# Fitting a helical minibinder to the toxin RelE

The target was the addiction module toxin RelE from Bacteroidales, and its binding site posed a problem of mixed chemistry. Aromatic and aliphatic side chains from its strands and last helix lay close to loops rich in acidic residues. A binder had to cover the greasy surface without stripping water from charges that it could not pair.

Target sequence: MKATSKKDNDIRELYFSDEFVKFYDMLQDKVKAKFEHTMDVIRTEYVLSTKFVKHLENTDLYEMRVSVSTNEYRTILFAVDDDNIILSKKILLLNGFLKKSTKDYNKQIKIAERILKDFEL

Starting binder, 64 residues: MSLFEEAREILKEIAKKIVNGEDFEEPKERYSKVKSRLSKAEKLRLMGAAFILAIEFEEEKKRQ

All structures and binding outcomes described here were computed, and none was measured. Each round was compared with the parent, meaning the best design up to that point, and replacements were carried forward only where stated.

## The target's C-terminus and acidic loops

Round 1 made the replacement Y31I, and predicted binding was reduced. In the parent, Tyr31 on binder helix 2 rested against Leu121, the target's last residue. The variant could not be placed reliably on the target, so its contacts were unknown, but a shorter, branched side chain may have covered that leucine less well than the broad ring.

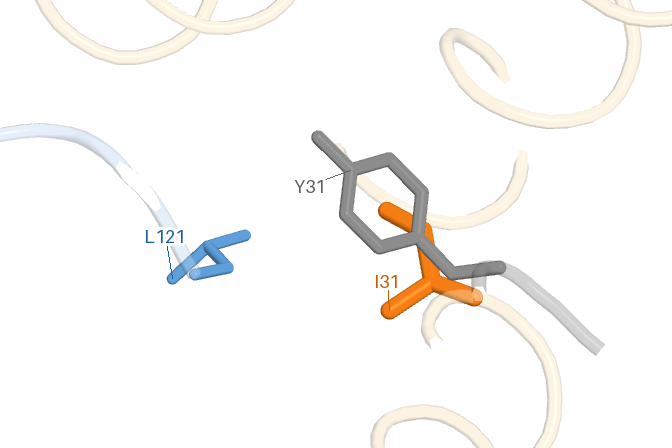
Y31I beside target Leu121, with the old side chain in gray, the new one in orange and the target in blue. In every panel, a dashed line is a polar contact in that particular model; the text follows the consensus of the predictions, so the two can differ.

With A41K in round 2, predicted affinity increased. Ala41, on binder helix 3, had no steady partner, whereas the lysine lay against target Asp83 and formed a salt bridge with it. A long, positive side chain apparently reached an acidic loop that alanine could not. A41K was carried forward.

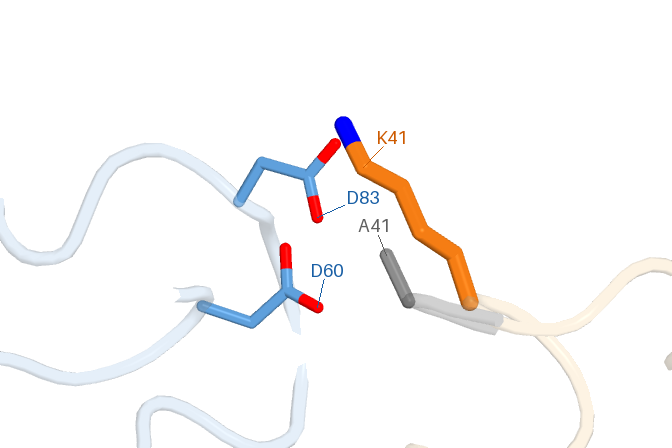
A41K with target Asp60 and Asp83.

Round 3 combined Y31H/R45A and scored below the new parent. There, binder Tyr31 touched target Leu121, while Arg45 on helix 3 leaned on target Asp82 and paired its charge with Asp83. The variant gave no dependable model of the complex. Losing the salt bridge was a plausible cost, though it could not be separated from the effect of a smaller, more polar ring at position 31.

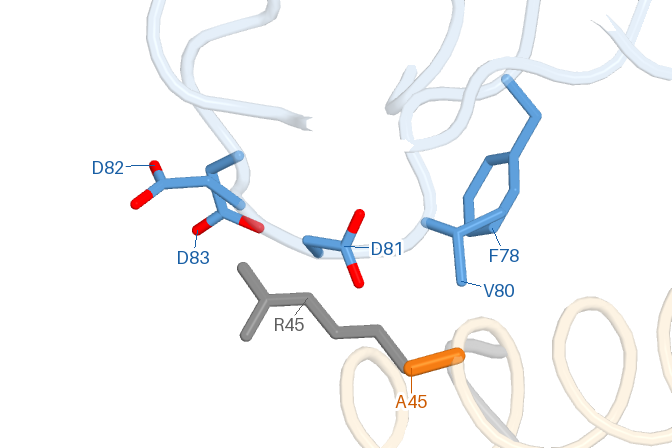
R45A with target Phe78 and the stretch from Val80 to Asp83.

## Helix 3 and the target's strands

In round 4, L44G sharply reduced predicted binding. Binder Leu44 had sat against target Asp60 and Phe78, and without it the binding arrangement became uncertain. Glycine offers no side chain to cover an aromatic ring and also makes a helix more flexible, so both packing and shape may have suffered.

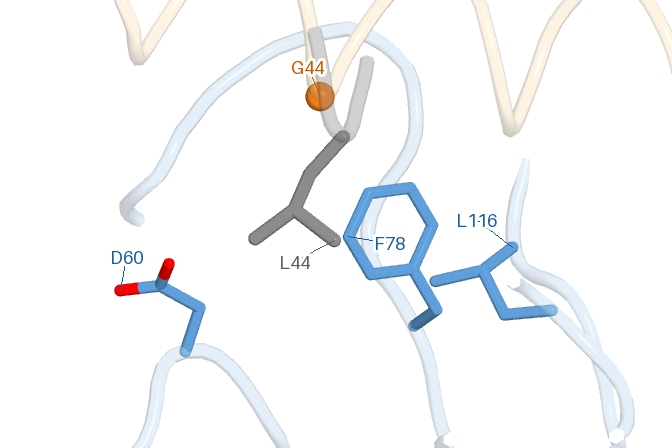
L44G with target Asp60, Phe78 and Leu116.

F51S, in round 5, scored far below the parent. Binder Phe51 had nestled among target Met1, Phe16, Ser17, Leu92 and Phe119, bridging the strands and the last helix. No trustworthy placement emerged for the variant. A small, polar serine would presumably have left this largely hydrophobic hollow unfilled.

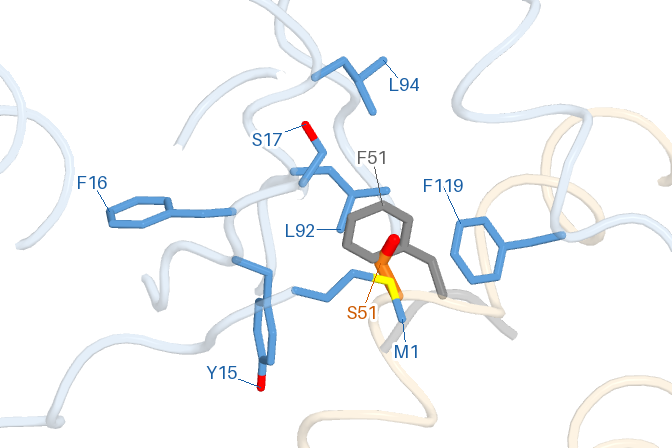
F51S laid onto the parent's pose, with target residues including Phe16, Leu92 and Phe119.

Round 6 tested F51A/I52E, and predicted affinity decreased. Besides removing the Phe51 ring, it put a charge where binder Ile52 had met target Tyr15, Val80, Lys90 and Leu92. Glutamate could in principle pair with Lys90, but burying it among the other residues would probably be costly. The modelled complex was too uncertain to show this, and neither replacement was tested alone.

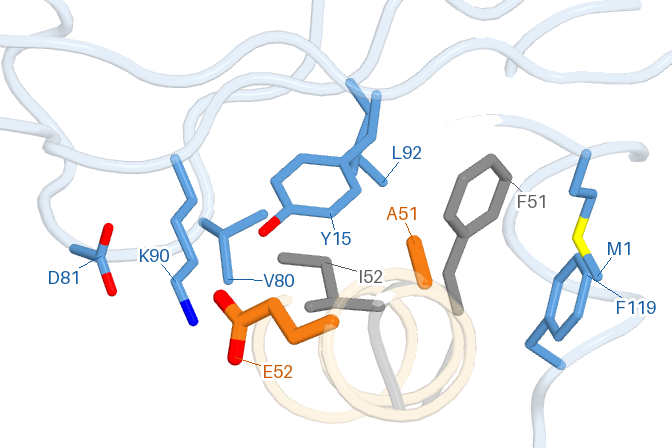
F51A/I52E laid onto the parent's pose, with target residues including Tyr15, Val80, Lys90 and Phe119.

The replacement in round 7, I52L, was predicted to impair binding. Leucine reached the same target residues as isoleucine had: Tyr15, Val80, Lys90 and Leu92. The contacts therefore did not explain the loss, although these isomers branch at different carbons and may have filled the space differently.

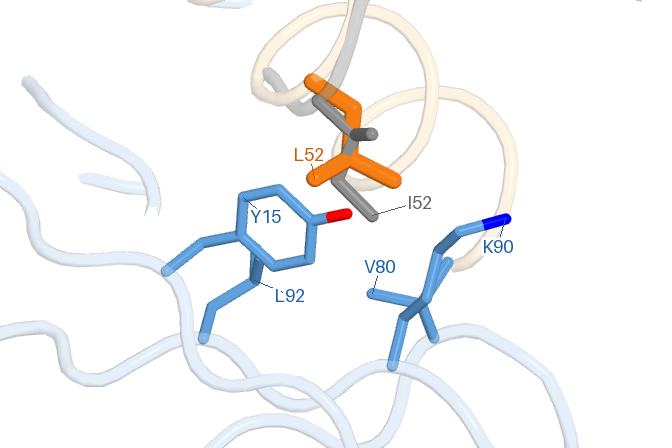
I52L with target Tyr15, Val80, Lys90 and Leu92.

Round 8 introduced R45K/F51W, and predicted binding was greatly reduced. Lysine preserved the charge with which binder Arg45 had engaged target Asp83, and tryptophan preserved the aromatic character that Phe51 had offered to target Leu92 and Phe119. Even so, the variant found no reliable seat. The larger ring may have crowded the hollow, but the shorter reach of lysine could also have mattered.

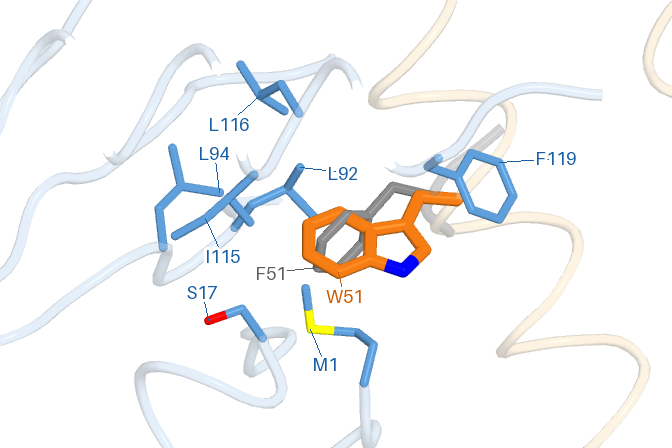
F51W with target residues including Leu92, Leu94, Ile115 and Phe119.

A49I followed in round 9, and predicted affinity increased greatly. Binder Ala49 had only grazed target Val80, and isoleucine did the same, so the contacts left the gain unexplained. The added bulk might have shielded the edge of the hydrophobic patch or steadied helix 3. A49I joined A41K in the parent.

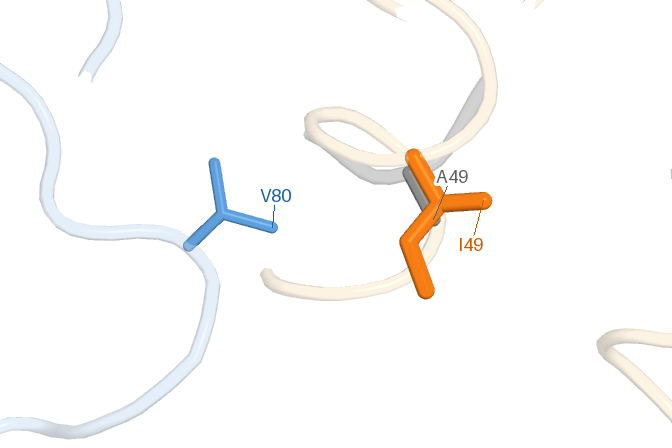
A49I beside target Val80.

## Around Leu121 and the central hydrophobic patch

In round 10, L11V scored below the parent. Leu11 on binder helix 1 had contacted target Leu121, and valine still did. Elsewhere, target Phe119 lost its contact with binder Ala50 and gained one with Met47. The shorter side chain may have made a looser fit around the target's tail and shifted nearby packing.

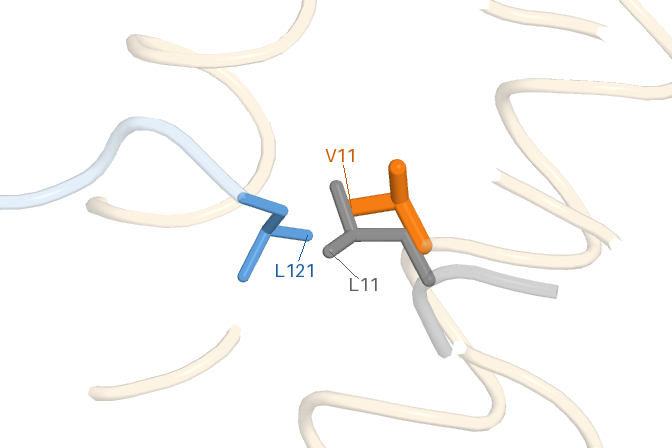
L11V beside target Leu121.

Round 11 tried F51Q, which brought a large decrease in predicted affinity. In this parent, the binder's ring was surrounded by target Met1, Tyr15, Phe16, Ser17, Leu92 and Phe119. The variant's position could not be established. Glutamine is longer than serine yet also fared badly, suggesting that this site needed nonpolar bulk as well as reach.

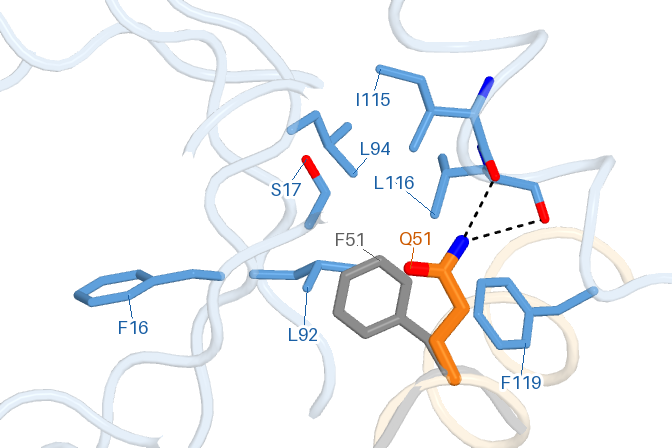
F51Q with target residues including Phe16, Ser17, Leu92 and Phe119.

G48L/I52Y, in round 12, was predicted to impair binding severely. Binder Gly48 had lightly brushed target Phe78, Val80, Leu92 and Leu116, while Ile52, a helical turn away, also met Val80 and Leu92. No credible complex was obtained with both enlarged. The extra volume may have held helix 3 off the strands, though either replacement could have been responsible.

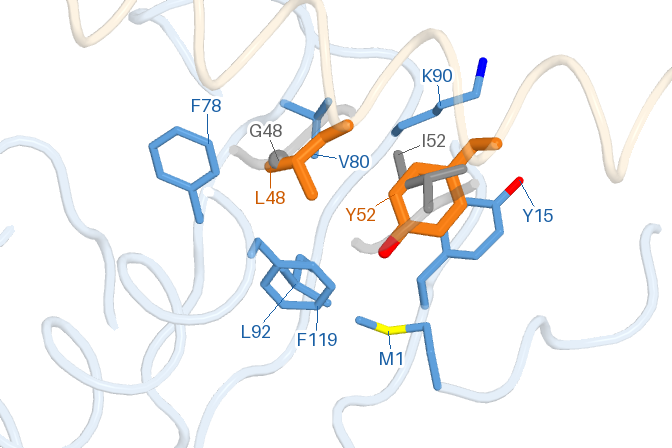
G48L/I52Y with target residues including Tyr15, Phe78, Val80 and Leu92.

Round 13 paired Y31I/F51L and scored far below the parent. Binder Ile31 only skimmed target Leu121, and Leu51 kept target Leu92 and Phe119 but lost Met1, Tyr15, Phe16 and Ser17. Binder Ile14 also parted from Leu121, and binder Glu59 lost its hydrogen bond to the backbone of target Ala3, although binder Glu56 gained packing against target Tyr15. Y31I had already reduced predicted binding alone, so the loss could not be assigned to F51L only. Both smaller side chains appeared to cover less than the rings had.

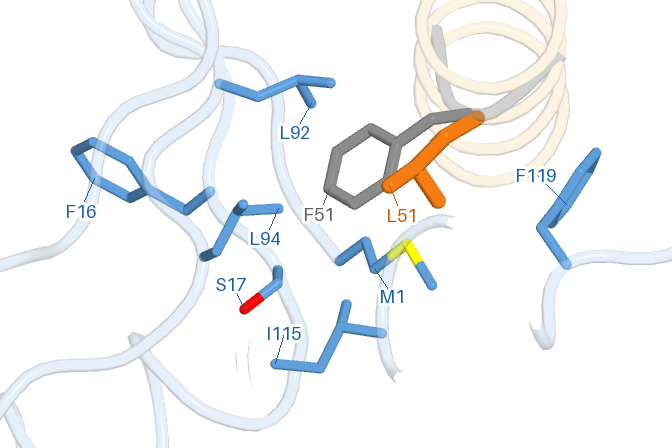
F51L with target residues including Met1, Phe16, Leu92 and Phe119.

## The surface from Tyr15 to Phe119

With A15I/E56H in round 14, predicted binding was improved. On binder helix 1, Ala15 had lacked a steady target contact, and isoleucine just reached Leu121. On helix 3, Glu56 had donated no ring surface but had hydrogen-bonded to target Tyr15, whereas histidine lay against that tyrosine. Binder Met47 also gained contact with target Phe119, while the bond from binder Glu59 to target Ala3 disappeared. Added packing may have outweighed the lost hydrogen bonds, but neither replacement could be credited alone. Both were carried forward.

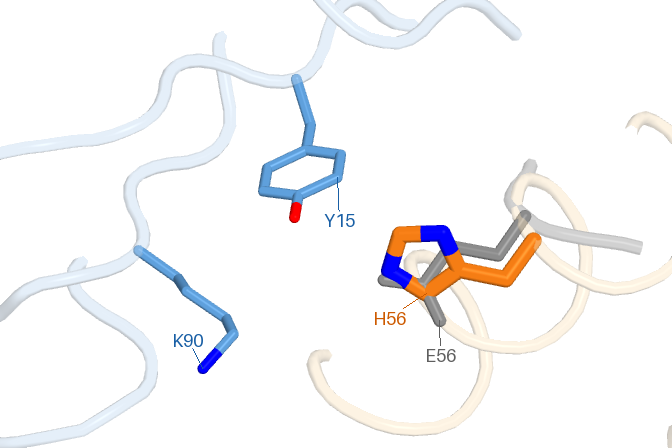
E56H with target Tyr15 and Lys90.

Round 15 made F51Y/I52M, and predicted affinity decreased steeply. Binder Tyr51 retained target Ser17, Leu92 and Phe119, but exchanged Tyr15 and Phe16 for Ile115 and a hydrogen bond to the Asp18 backbone. Binder Met52 held target Tyr15 and Lys90 while losing Val80 and Leu92. Binder Arg45 gained contact with target Asp82 and backbone hydrogen bonds to Ala79 and Val80, and binder Met47 left Phe119. The new polar bonds apparently did not repay the disturbed hydrophobic packing.

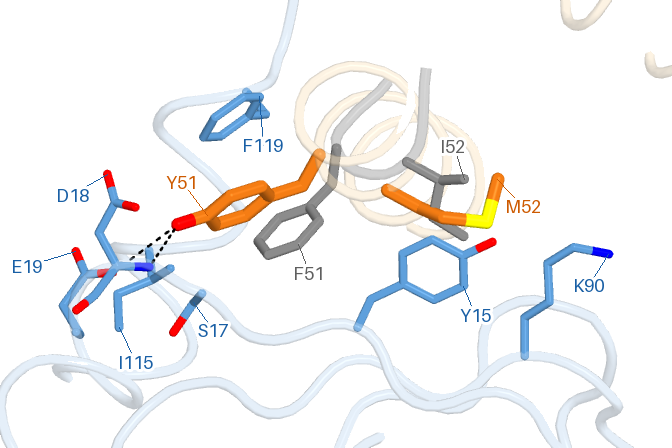
F51Y/I52M with target residues including Tyr15, Asp18, Lys90 and Phe119.

In round 16, M47K/F51R strongly reduced predicted binding. Binder Met47 had stretched along target Leu116, Lys117, Phe119 and Glu120, and Phe51 had filled the neighboring hollow. The variant had no well-defined placement. Both replacements put positive charges where nonpolar side chains had been, and removing water from them was probably expensive.

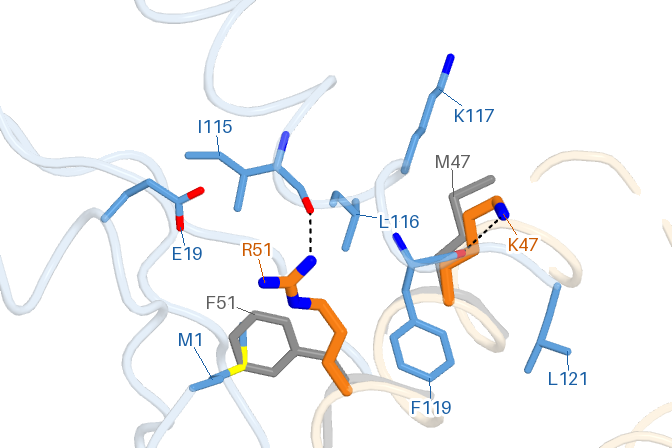
M47K/F51R with target residues including Leu116, Lys117 and Phe119.

## The whole interface

The best design was the one from round 14. It carried A15I/A41K/A49I/E56H, scored far above the start in predicted binding, and had a confidently modelled interface.

Final sequence: MSLFEEAREILKEIIKKIVNGEDFEEPKERYSKVKSRLSKKEKLRLMGIAFILAIHFEEEKKRQ

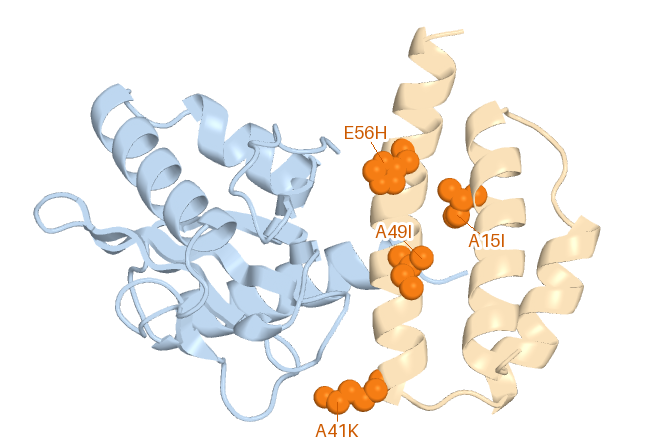
The final complex, with the target in pale blue, the binder in pale orange and the side chains that differ from the start as orange spheres.

The predictions favored a hydrophobic face on binder helix 3: Phe51 between the target's strands and Phe119, Ile52 against Val80 and Leu92, Leu44 over Phe78, and Met47 along the last helix. Isoleucine was much preferred to alanine at position 49, despite little direct contact. Around this face, they favored positive side chains at binder positions 41 and 45 near target Asp83, with the clearer evidence for Lys41, which also paired with target Asp60 in the final model. Binder Leu11, Ile14 and Tyr31 enclosed target Leu121, and binder Ile15 and His56 were favored as a pair.

The changes to avoid, by these predictions, were shrinking binder Leu11, Tyr31 or Leu44, putting polar or charged groups into the hydrophobic face, and enlarging positions 48 and 52 together. Every variant that replaced Phe51 or Ile52 scored below its parent, even with close chemical relatives, which suggested that this target selected for side-chain shape as well as hydrophobicity.